The target is a dUTP diphosphatase from Brevibacillus, an enzyme that hydrolyses dUTP. Its binding site spans helices, a short strand and loops, mixing aromatic side chains with charged ones.

Target sequence: MWNDTGFKPFKQNNVDLKPFFEKQRQLNDYIIKKKGLEDQDLWGNTILALRVELSELANEIKCFKHWSDKRMNREKALEEAADTLHFFLSVGIYLGIPDKWDCNVHRTQGGANFTAQFNRILDKISTNMDGWDFFYAIPRFIALIYMLGFTWDDIAEAYDKKWQINIQRQESGY

The starting design is a helical minibinder of 72 residues: MKIEDYVKKIEELIEQAEEVAENAESDEDLEAANTAIEDLMVAKSMAKEAHGMTPDKAKEIYEMGQEIVAAI

Predicted starting complex, target first:
């Protein structure tokens, strides 16, 4: 059972993605160097990972599961949203998106229907994805987070926690 | 003209499309205006944020935006 959205009327909402791109680039570069992947094209893997994480979020929201009475676990949904953000940022890095970007989320980029929101985001995520597709998809992903009733601060905190864990594991060598 | 000037011009187009949406008298007119806004928002992001953006490319994006607004 999915919940009604907490999507409140607003004309536009700005999100500063710069610090997240900076953190994600640092983590990605560290993993590439540690795993010896400098000579590998990871684009296909990155696109697939983003599609997988979006699907895991949809699985937790349960918006497409009309046959089930199970309810979303909000803490798990936030974790899946943070995982999704990690791979959105990685896709942006591959596409050369500048790290000073303010993301404007417009009232038309969210709605009441979760399944439709996921489908229009996923329609843009492929190995043919370009900058136009990215700038279409990412504000709709942020709007999806707002449709769940989370704030940007909620997802930002969840992202930071996962980022710190990933960095700490790499630095420890364990 | 600088890239930033074209971004501001695209923002003005968005404001125009918002006004069309506010004054829409039918669901069809409202939907057309909202679609234009969505396309213009992507155009703004491209002009403002895309890697390798130049003033000439930003001008082309702005001109595309003008056509979008003219159609609604």
């Amino acid at each position: 059972m999915w919940n009604d959205t907490g999507f409140k009327p607003f004309k536009q909402n700005n999100v500063d993605l710069k610090p997240f791109f900076e953190k994600q680039r640092q983590l990605n570069d560290y993993i590439i160097k540690k795993k010896g992947l400098e000579d590998q094209d990871l684009w296909g893997n990155t696109i697939l990972a983003l599609r997988v994480e979006l699907s895991e979020l949809a699985n937790e929201i349960k918006c497409f599961k009309h046959w089930s009475d199970k309810r979303m676990n909000r803490e798990k949904a936030l974790e899946e949203a943070a995982d999704t953000l990690h791979f959105f940022l990685s896709v942006g890095i591959y596409l050369g998106i500048p790290d000073k970007w303010d993301c404007n989320v417009h009232r038309t980029q969210g709605g009441a229907n979760f399944t439709a929101q996921f489908n229009r985001i996923l329609d843009k995520i492929s190995t043919n994805m370009d900058g136009w597709d990215f700038f279409y998809a990412i504000p709709r992903f942020i709007a999806l987070i707002y449709m769940l009733g989370f704030t940007w601060d909620d997802i930002a905190e969840a992202y930071d926690k996962k980022w710190q864990i990933n960095i700490q594991r790499q630095e420890s060598g364990y | 003209m600088k890239i930033e000037d074209y971004v501001k011009k695209i923002e003005e187009l968005i404001e125009q499309a918002e006004e069309v949406a506010e004054n829409a008298e039918s669901d069809e007119d409202l939907e057309a205006a909202n679609t234009a806004i969505e396309d213009l928002m992507v155009a703004k992001s491209m002009a403002k944020e895309a890697h390798g953006m130049t003033p000439d490319k930003a001008k082309e994006i702005y001109e595309m935006g003008q056509e979008i607004v003219a159609a609604i």

The binder's second helix runs along the site, from the target's Arg107 and Arg140 to its Trp101, Trp132 and Phe135, with further contacts from the first and third helices. Each trial mutates the parent sequence, meaning the best binder so far. All structures and outcomes here are computed predictions, not laboratory measurements.

## Trial 1: Ile37, Lys44 and Glu49

Q: On the binder's second helix, Ile37 rests against the target's His106, Lys44 hydrogen-bonds to its Asn104, and Glu49 meets its Pro98, Trp101 and Phe135. What does Ile37Lys/Lys44Met/Glu49His do?

A: The modelled interface deteriorates sharply, and the binder can no longer be placed reliably. Methionine cannot replace lysine's hydrogen bond, but any of the mutations could be responsible.

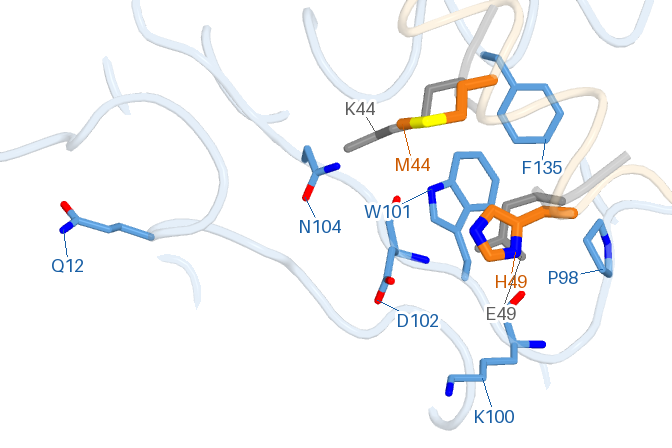
Glu49His and Lys44Met near target Trp101, Asn104 and Phe135, with old side chains gray, new ones orange and target residues blue. Throughout, dashed lines are the polar contacts of just the one model drawn; the text goes by what most predictions agree on, which may be fewer bonds.

## Trial 2: Threonine at 18

Q: Glu18, on the binder's first helix, touches target Lys11, hydrogen-bonds to His106 and forms a salt bridge with Arg107. How does Glu18Thr fare?

A: It is expected to reduce affinity greatly, and no dependable pose emerges. Threonine is short and neutral, so it probably cannot reach these partners or balance the arginine's charge.

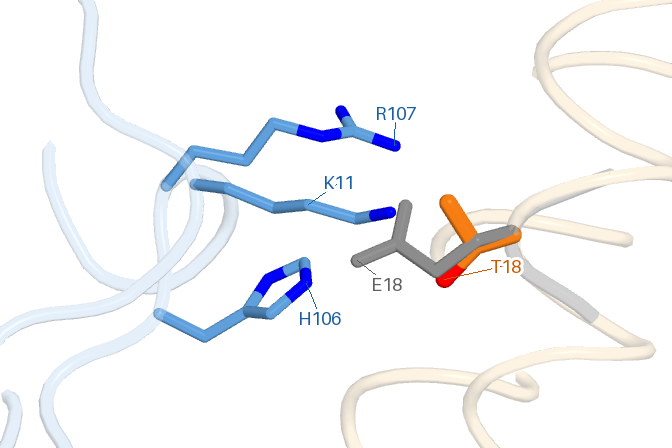
Glu18Thr, laid onto the parent's pose, beside target Lys11, His106 and Arg107.

## Trial 3: Glu38, Ala43 and Glu49

Q: Binder Glu38 touches target Thr108 and pairs with Arg140, Ala43 grazes target Trp132, and Glu49 lies against target Pro98, Trp101 and Phe135. What comes of Glu38Asp/Ala43Met/Glu49Tyr?

A: It outperforms in silico and becomes the parent sequence. Asp38 keeps the salt bridge, Met43 settles against Trp132, and Tyr49 inherits the glutamate's neighbours. Binder Lys44 loses its bond to target Asn104, and binder Met64 leaves Trp132. Tyrosine and methionine plausibly suit this aromatic surface better, though neither is tested alone.

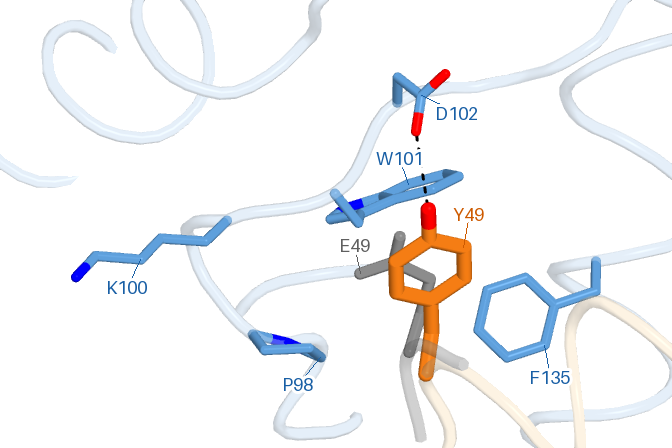
Glu49Tyr among target Pro98, Trp101 and Phe135.

## Trial 4: Alanine at 18

Q: Binder Glu18 still engages the target's His106 and Arg107. What happens when Glu18Ala trims it to a methyl group?

A: The modelled interaction gets much weaker, leaving the binder's position uncertain. Alanine offers neither a charge nor a side-chain hydrogen bond, again suggesting that these polar links anchor the first helix.

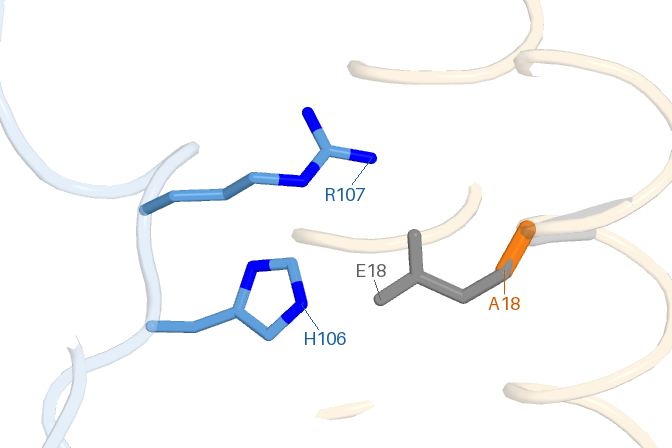
Glu18Ala, laid onto the parent's pose, with target His106 and Arg107.

## Trial 5: Glu18, Tyr49 and Ala50

Q: Glu18Pro/Tyr49His/Ala50Asp replaces that same glutamate, the tyrosine against target Pro98, Trp101 and Phe135, and a loop alanine that brushes Phe135. What is the result?

A: The variant underperforms badly in silico, with no trustworthy placement. Losing Glu18 may be enough, although proline can also disrupt a helix and Asp50 brings charge near a nonpolar ring.

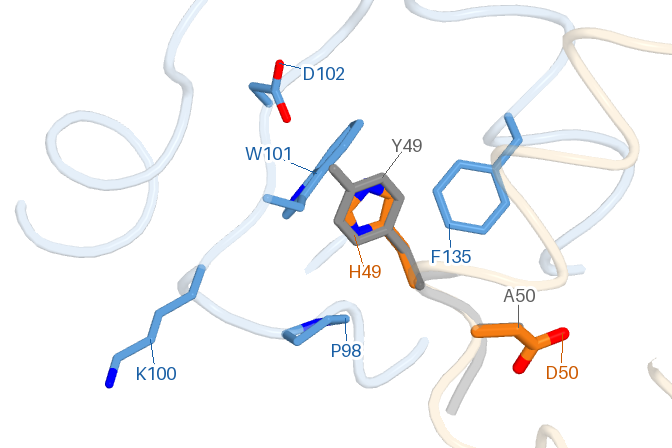
Tyr49His and Ala50Asp, laid onto the parent's pose, near target Pro98, Trp101 and Phe135.

## Trial 6: Glu18, Asp38 and Ser45

Q: Binder Glu18 and Asp38 pair with target Arg107 and Arg140 respectively, while Ser45 touches target Phe135. How does Glu18Asn/Asp38Tyr/Ser45Asn compare?

A: Predicted affinity falls steeply, and no clear binding mode remains. Both acids become neutral, so lost salt bridges are a likely cause, though the individual effects cannot be separated.

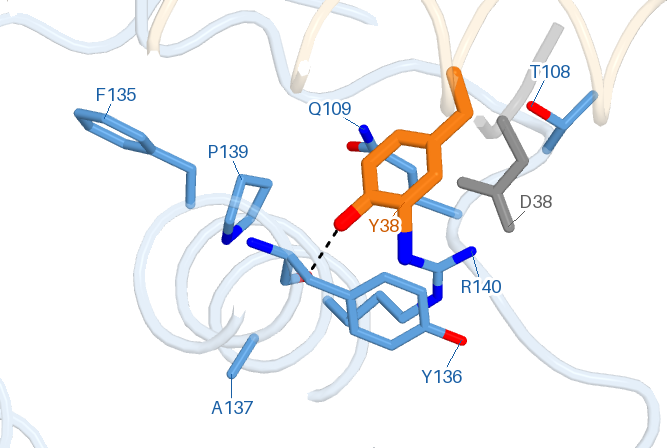
Asp38Tyr near target Thr108, Tyr136 and Arg140.

## Trial 7: Glycine at 46

Q: Met46, on the binder's second helix, nestles against target Gly131, Trp132 and Phe135. What does Met46Gly do?

A: The modelled interaction gets weaker. Gly46 only skims the rings, and binder Val42 and Met43 lose contact with Trp132. New contacts, from binder Glu18, Tyr49 and Ala50 to target Lys11, Asp102 and Trp132 respectively, apparently cannot replace the missing nonpolar bulk.

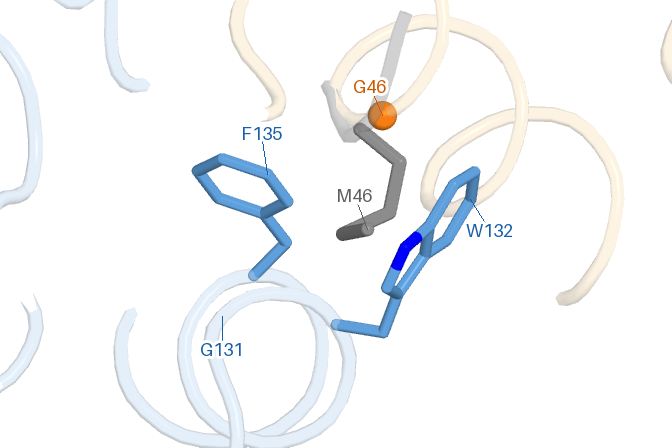
Met46Gly beside target Gly131, Trp132 and Phe135.

## Trial 8: Glycine at 50

Q: Ala50 sits in the loop after the binder's second helix, just within reach of target Phe135. How does Ala50Gly turn out?

A: The modelled interface improves, and this becomes the parent sequence. Gly50 makes the same glancing contact, so the contacts do not explain the gain. Glycine may simply ease the turn out of the helix.

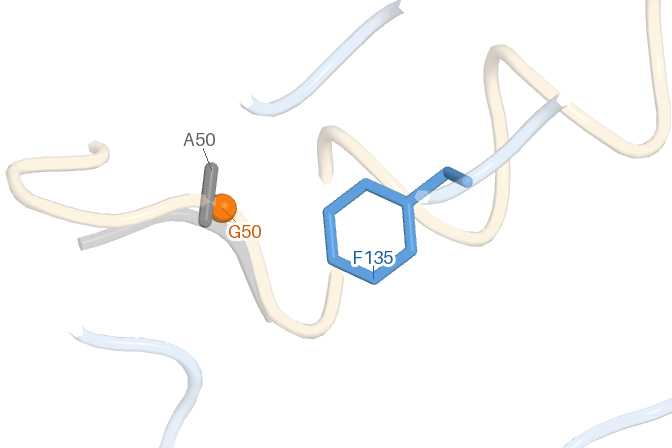
Ala50Gly next to target Phe135.

## Trial 9: Glutamine at 45

Q: Binder Ser45 lies against target Phe135. What does the longer side chain of Ser45Gln bring?

A: Predicted affinity is about the same, so the parent sequence stays. Gln45 keeps the Phe135 contact and both touches and hydrogen-bonds to target Trp101. The cost of taking its amide out of water may offset those additions.

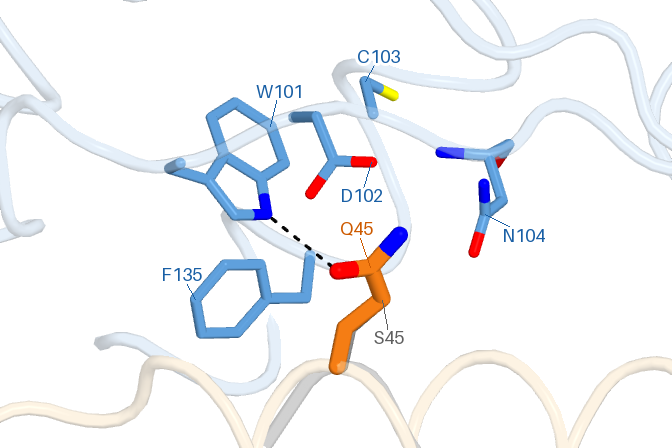
Ser45Gln with target Trp101 and Phe135.

## Trial 10: Isoleucine at 46

Q: Met46Ile swaps one nonpolar side chain for another against target Gly131, Trp132 and Phe135. Does it matter?

A: It is expected to reduce affinity markedly. Ile46 touches both rings but misses Gly131, and Ile61 on the binder's third helix loses Trp132. Shape seems to count here: methionine's flexible, unbranched chain probably reaches where isoleucine cannot.

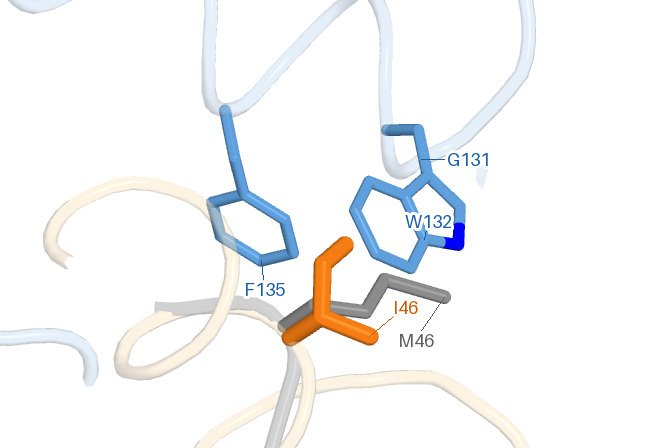
Met46Ile facing target Gly131, Trp132 and Phe135.

## Trial 11: Asp38, Ser45 and Met53

Q: Binder Asp38 pairs with target Arg140, Ser45 touches target Phe135, and loop residue Met53 has no lasting target contact. What follows from Asp38Glu/Ser45Gln/Met53Ile?

A: The combination is expected to enhance affinity and becomes the parent sequence. Glu38 forms salt bridges with target Arg120 and Arg140 and touches Gln109 and Tyr136, while binder Asp39 gains a hydrogen bond to Tyr136. Gln45 meets target Trp101 and Phe135, and Ile53 stays unengaged. Glutamate's reach is an appealing explanation, but the starting design has Glu38 without the Arg120 bridge, so context probably matters too.

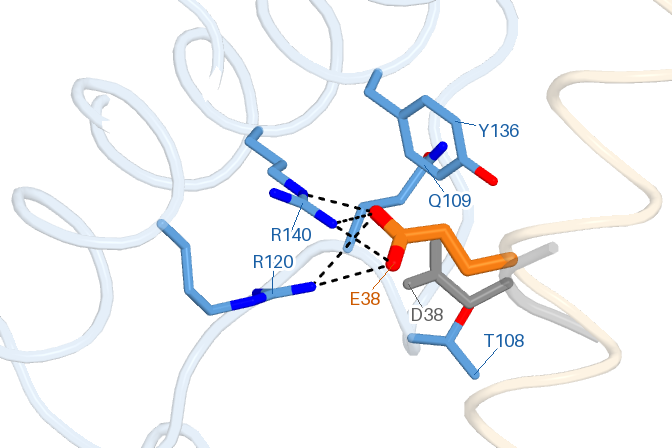
Asp38Glu among target Gln109, Arg120, Tyr136 and Arg140.

## Trial 12: Glu18, Met46 and Tyr49

Q: Binder Glu18 holds target His106 and Arg107, and Met46 covers target Gly131, Trp132 and Phe135. Tyr49 now touches target Lys100, Trp101 and Phe135 and hydrogen-bonds to Asp102. What about Glu18Asp/Met46Arg/Tyr49Phe?

A: The modelled interface deteriorates severely. Asp18 keeps its partners and adds a salt bridge to target Lys11, and binder Gln45 bonds to the Asp102 backbone. However, Arg46 misses Gly131, and Phe49, lacking a hydroxyl, only rests against Trp101 and Asp102. Charge at 46 is a plausible culprit, though it is not isolated.

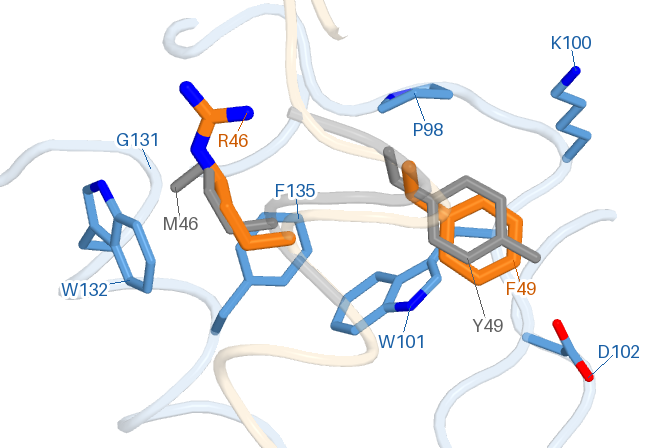
Tyr49Phe and Met46Arg near target Trp101, Asp102, Trp132 and Phe135.

## Trial 13: Glutamate at 37

Q: Binder Ile37 leans on target His106 and Thr108, close to Arg107. What does an acid do here, in Ile37Glu?

A: It underperforms in silico. Glu37 keeps both contacts, hydrogen-bonds to His106 and pairs with Arg107, but binder Glu18 loses its own salt bridge to that arginine. The acids appear to compete for one partner.

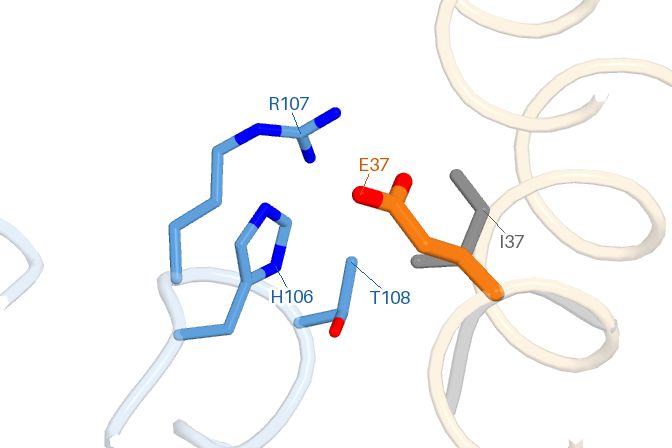
Ile37Glu beside target His106, Arg107 and Thr108.

## Trial 14: Gln45, Met46 and Ile53

Q: Binder Gln45 touches target Trp101 and Phe135, Met46 meets target Gly131, Trp132 and Phe135, and Ile53 has no regular partner. How does Gln45Ser/Met46Arg/Ile53Met fare?

A: The modelled interaction gets far weaker. Ser45 loses Trp101, and Arg46 loses Gly131. Binder Glu38 trades target Gln109 and Tyr136 for Thr108, and binder Asp39 loses its bond to Tyr136. Since Ser45 and Met53 both occur in earlier parent sequences, suspicion again falls on arginine, without proof.

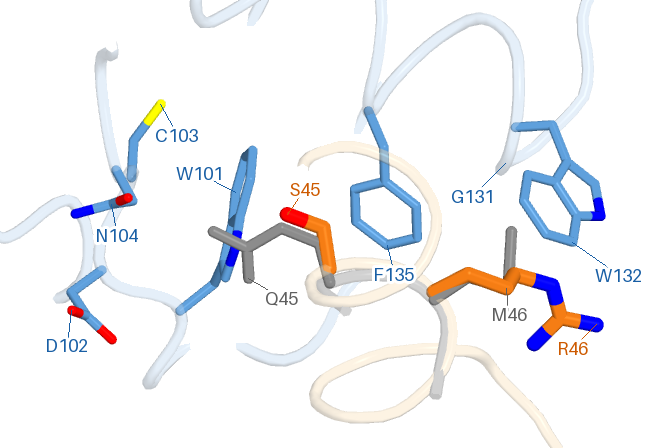
Gln45Ser and Met46Arg with target Trp101, Gly131, Trp132 and Phe135.

## Trial 15: Leucine at 37

Q: Ile37Leu moves the branch point of the side chain against target His106 and Thr108. What changes?

A: The variant performs about equally in silico and is not carried forward. Leu37 touches the same residues, suggesting that this spot accepts either nonpolar shape.

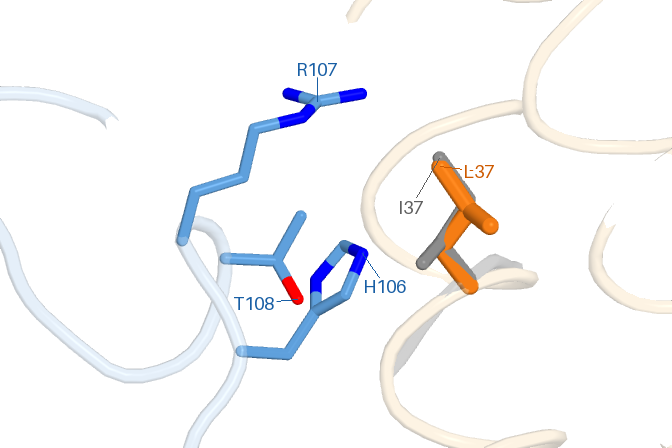
Ile37Leu alongside target His106, Arg107 and Thr108.

## Trial 16: Val42, Met43 and Tyr49

Q: Binder Val42 sits among target Trp132, Phe135 and Tyr136, Met43 touches Trp132, and Tyr49 engages target Lys100, Trp101, Asp102 and Phe135. What does Val42Phe/Met43Leu/Tyr49Lys do?

A: It is expected to reduce affinity drastically, and the binder finds no convincing position. Phenylalanine may crowd valine's space, while lysine gives up the ring at 49, but their shares are unknown.

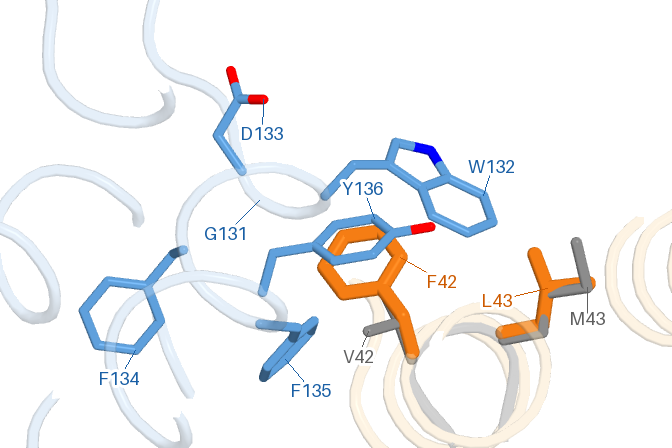
Val42Phe and Met43Leu, laid onto the parent's pose, near target Trp132, Phe135 and Tyr136.

## Trial 17: Glu38, Val42 and Gln45

Q: Binder Glu38 bridges target Arg120 and Arg140, Val42 contacts target Trp132, Phe135 and Tyr136, and Gln45 meets target Trp101 and Phe135. How does Glu38Asp/Val42Leu/Gln45Phe compare?

A: It underperforms heavily in silico, without a reliable pose. Asp38 is tolerated in earlier parent sequences, so extra bulk at 42 or 45 seems the likelier problem.

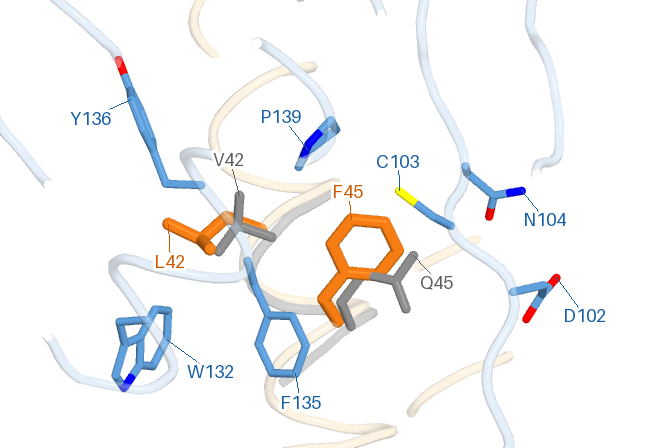
Gln45Phe and Val42Leu near target Asn104, Trp132, Phe135 and Tyr136.

## The resulting design

The best design comes from trial 11 and far outperforms the start in silico, with a confidently predicted interface. It carries Ala43Met/Ser45Gln/Glu49Tyr/Ala50Gly/Met53Ile, with position 38 back at glutamate.

Final sequence: MKIEDYVKKIEELIEQAEEVAENAESDEDLEAANTAIEDLMVMKQMAKYGHGITPDKAKEIYEMGQEIVAAI

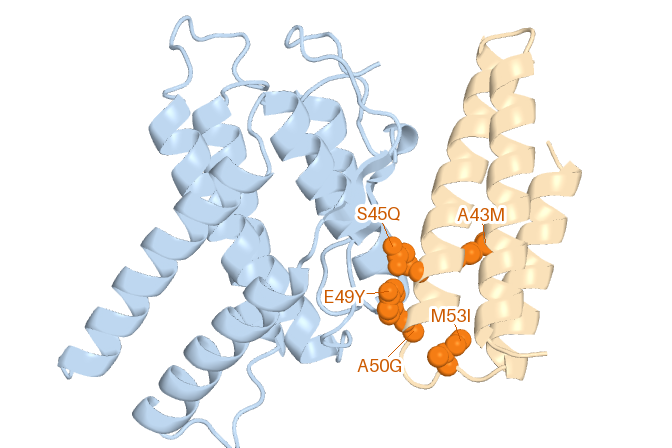
The final complex, with the target pale blue, the binder pale orange and side chains that differ from the start shown as orange spheres.

## What this target wants

The predictions favor acids facing the target's arginines. Binder Glu18 engages target His106 and Arg107, and every variant with a neutral residue there fares far worse. Binder Glu38 reaches target Arg120 and Arg140. Hydrogen bonds run from binder Asn34, Asp39 and Lys44 to target Arg107, Tyr136 and Asn104 respectively, while binder Met41 and an isoleucine or leucine at 37 cover target His106.

Against the target's aromatic patch, they favor closely fitted, largely nonpolar binder side chains: compact valine at 42, methionine at 43 and especially 46, and tyrosine at 49. Serine or glutamine serves at 45, and glycine is preferred to alanine at 50.

They argue against glycine or isoleucine at 46 and against a competing acid at 37. Arginine at 46, larger nonpolar residues at 42 and 45, and histidine, phenylalanine or lysine at 49 also look unfavorable, though that evidence comes only from combined mutations.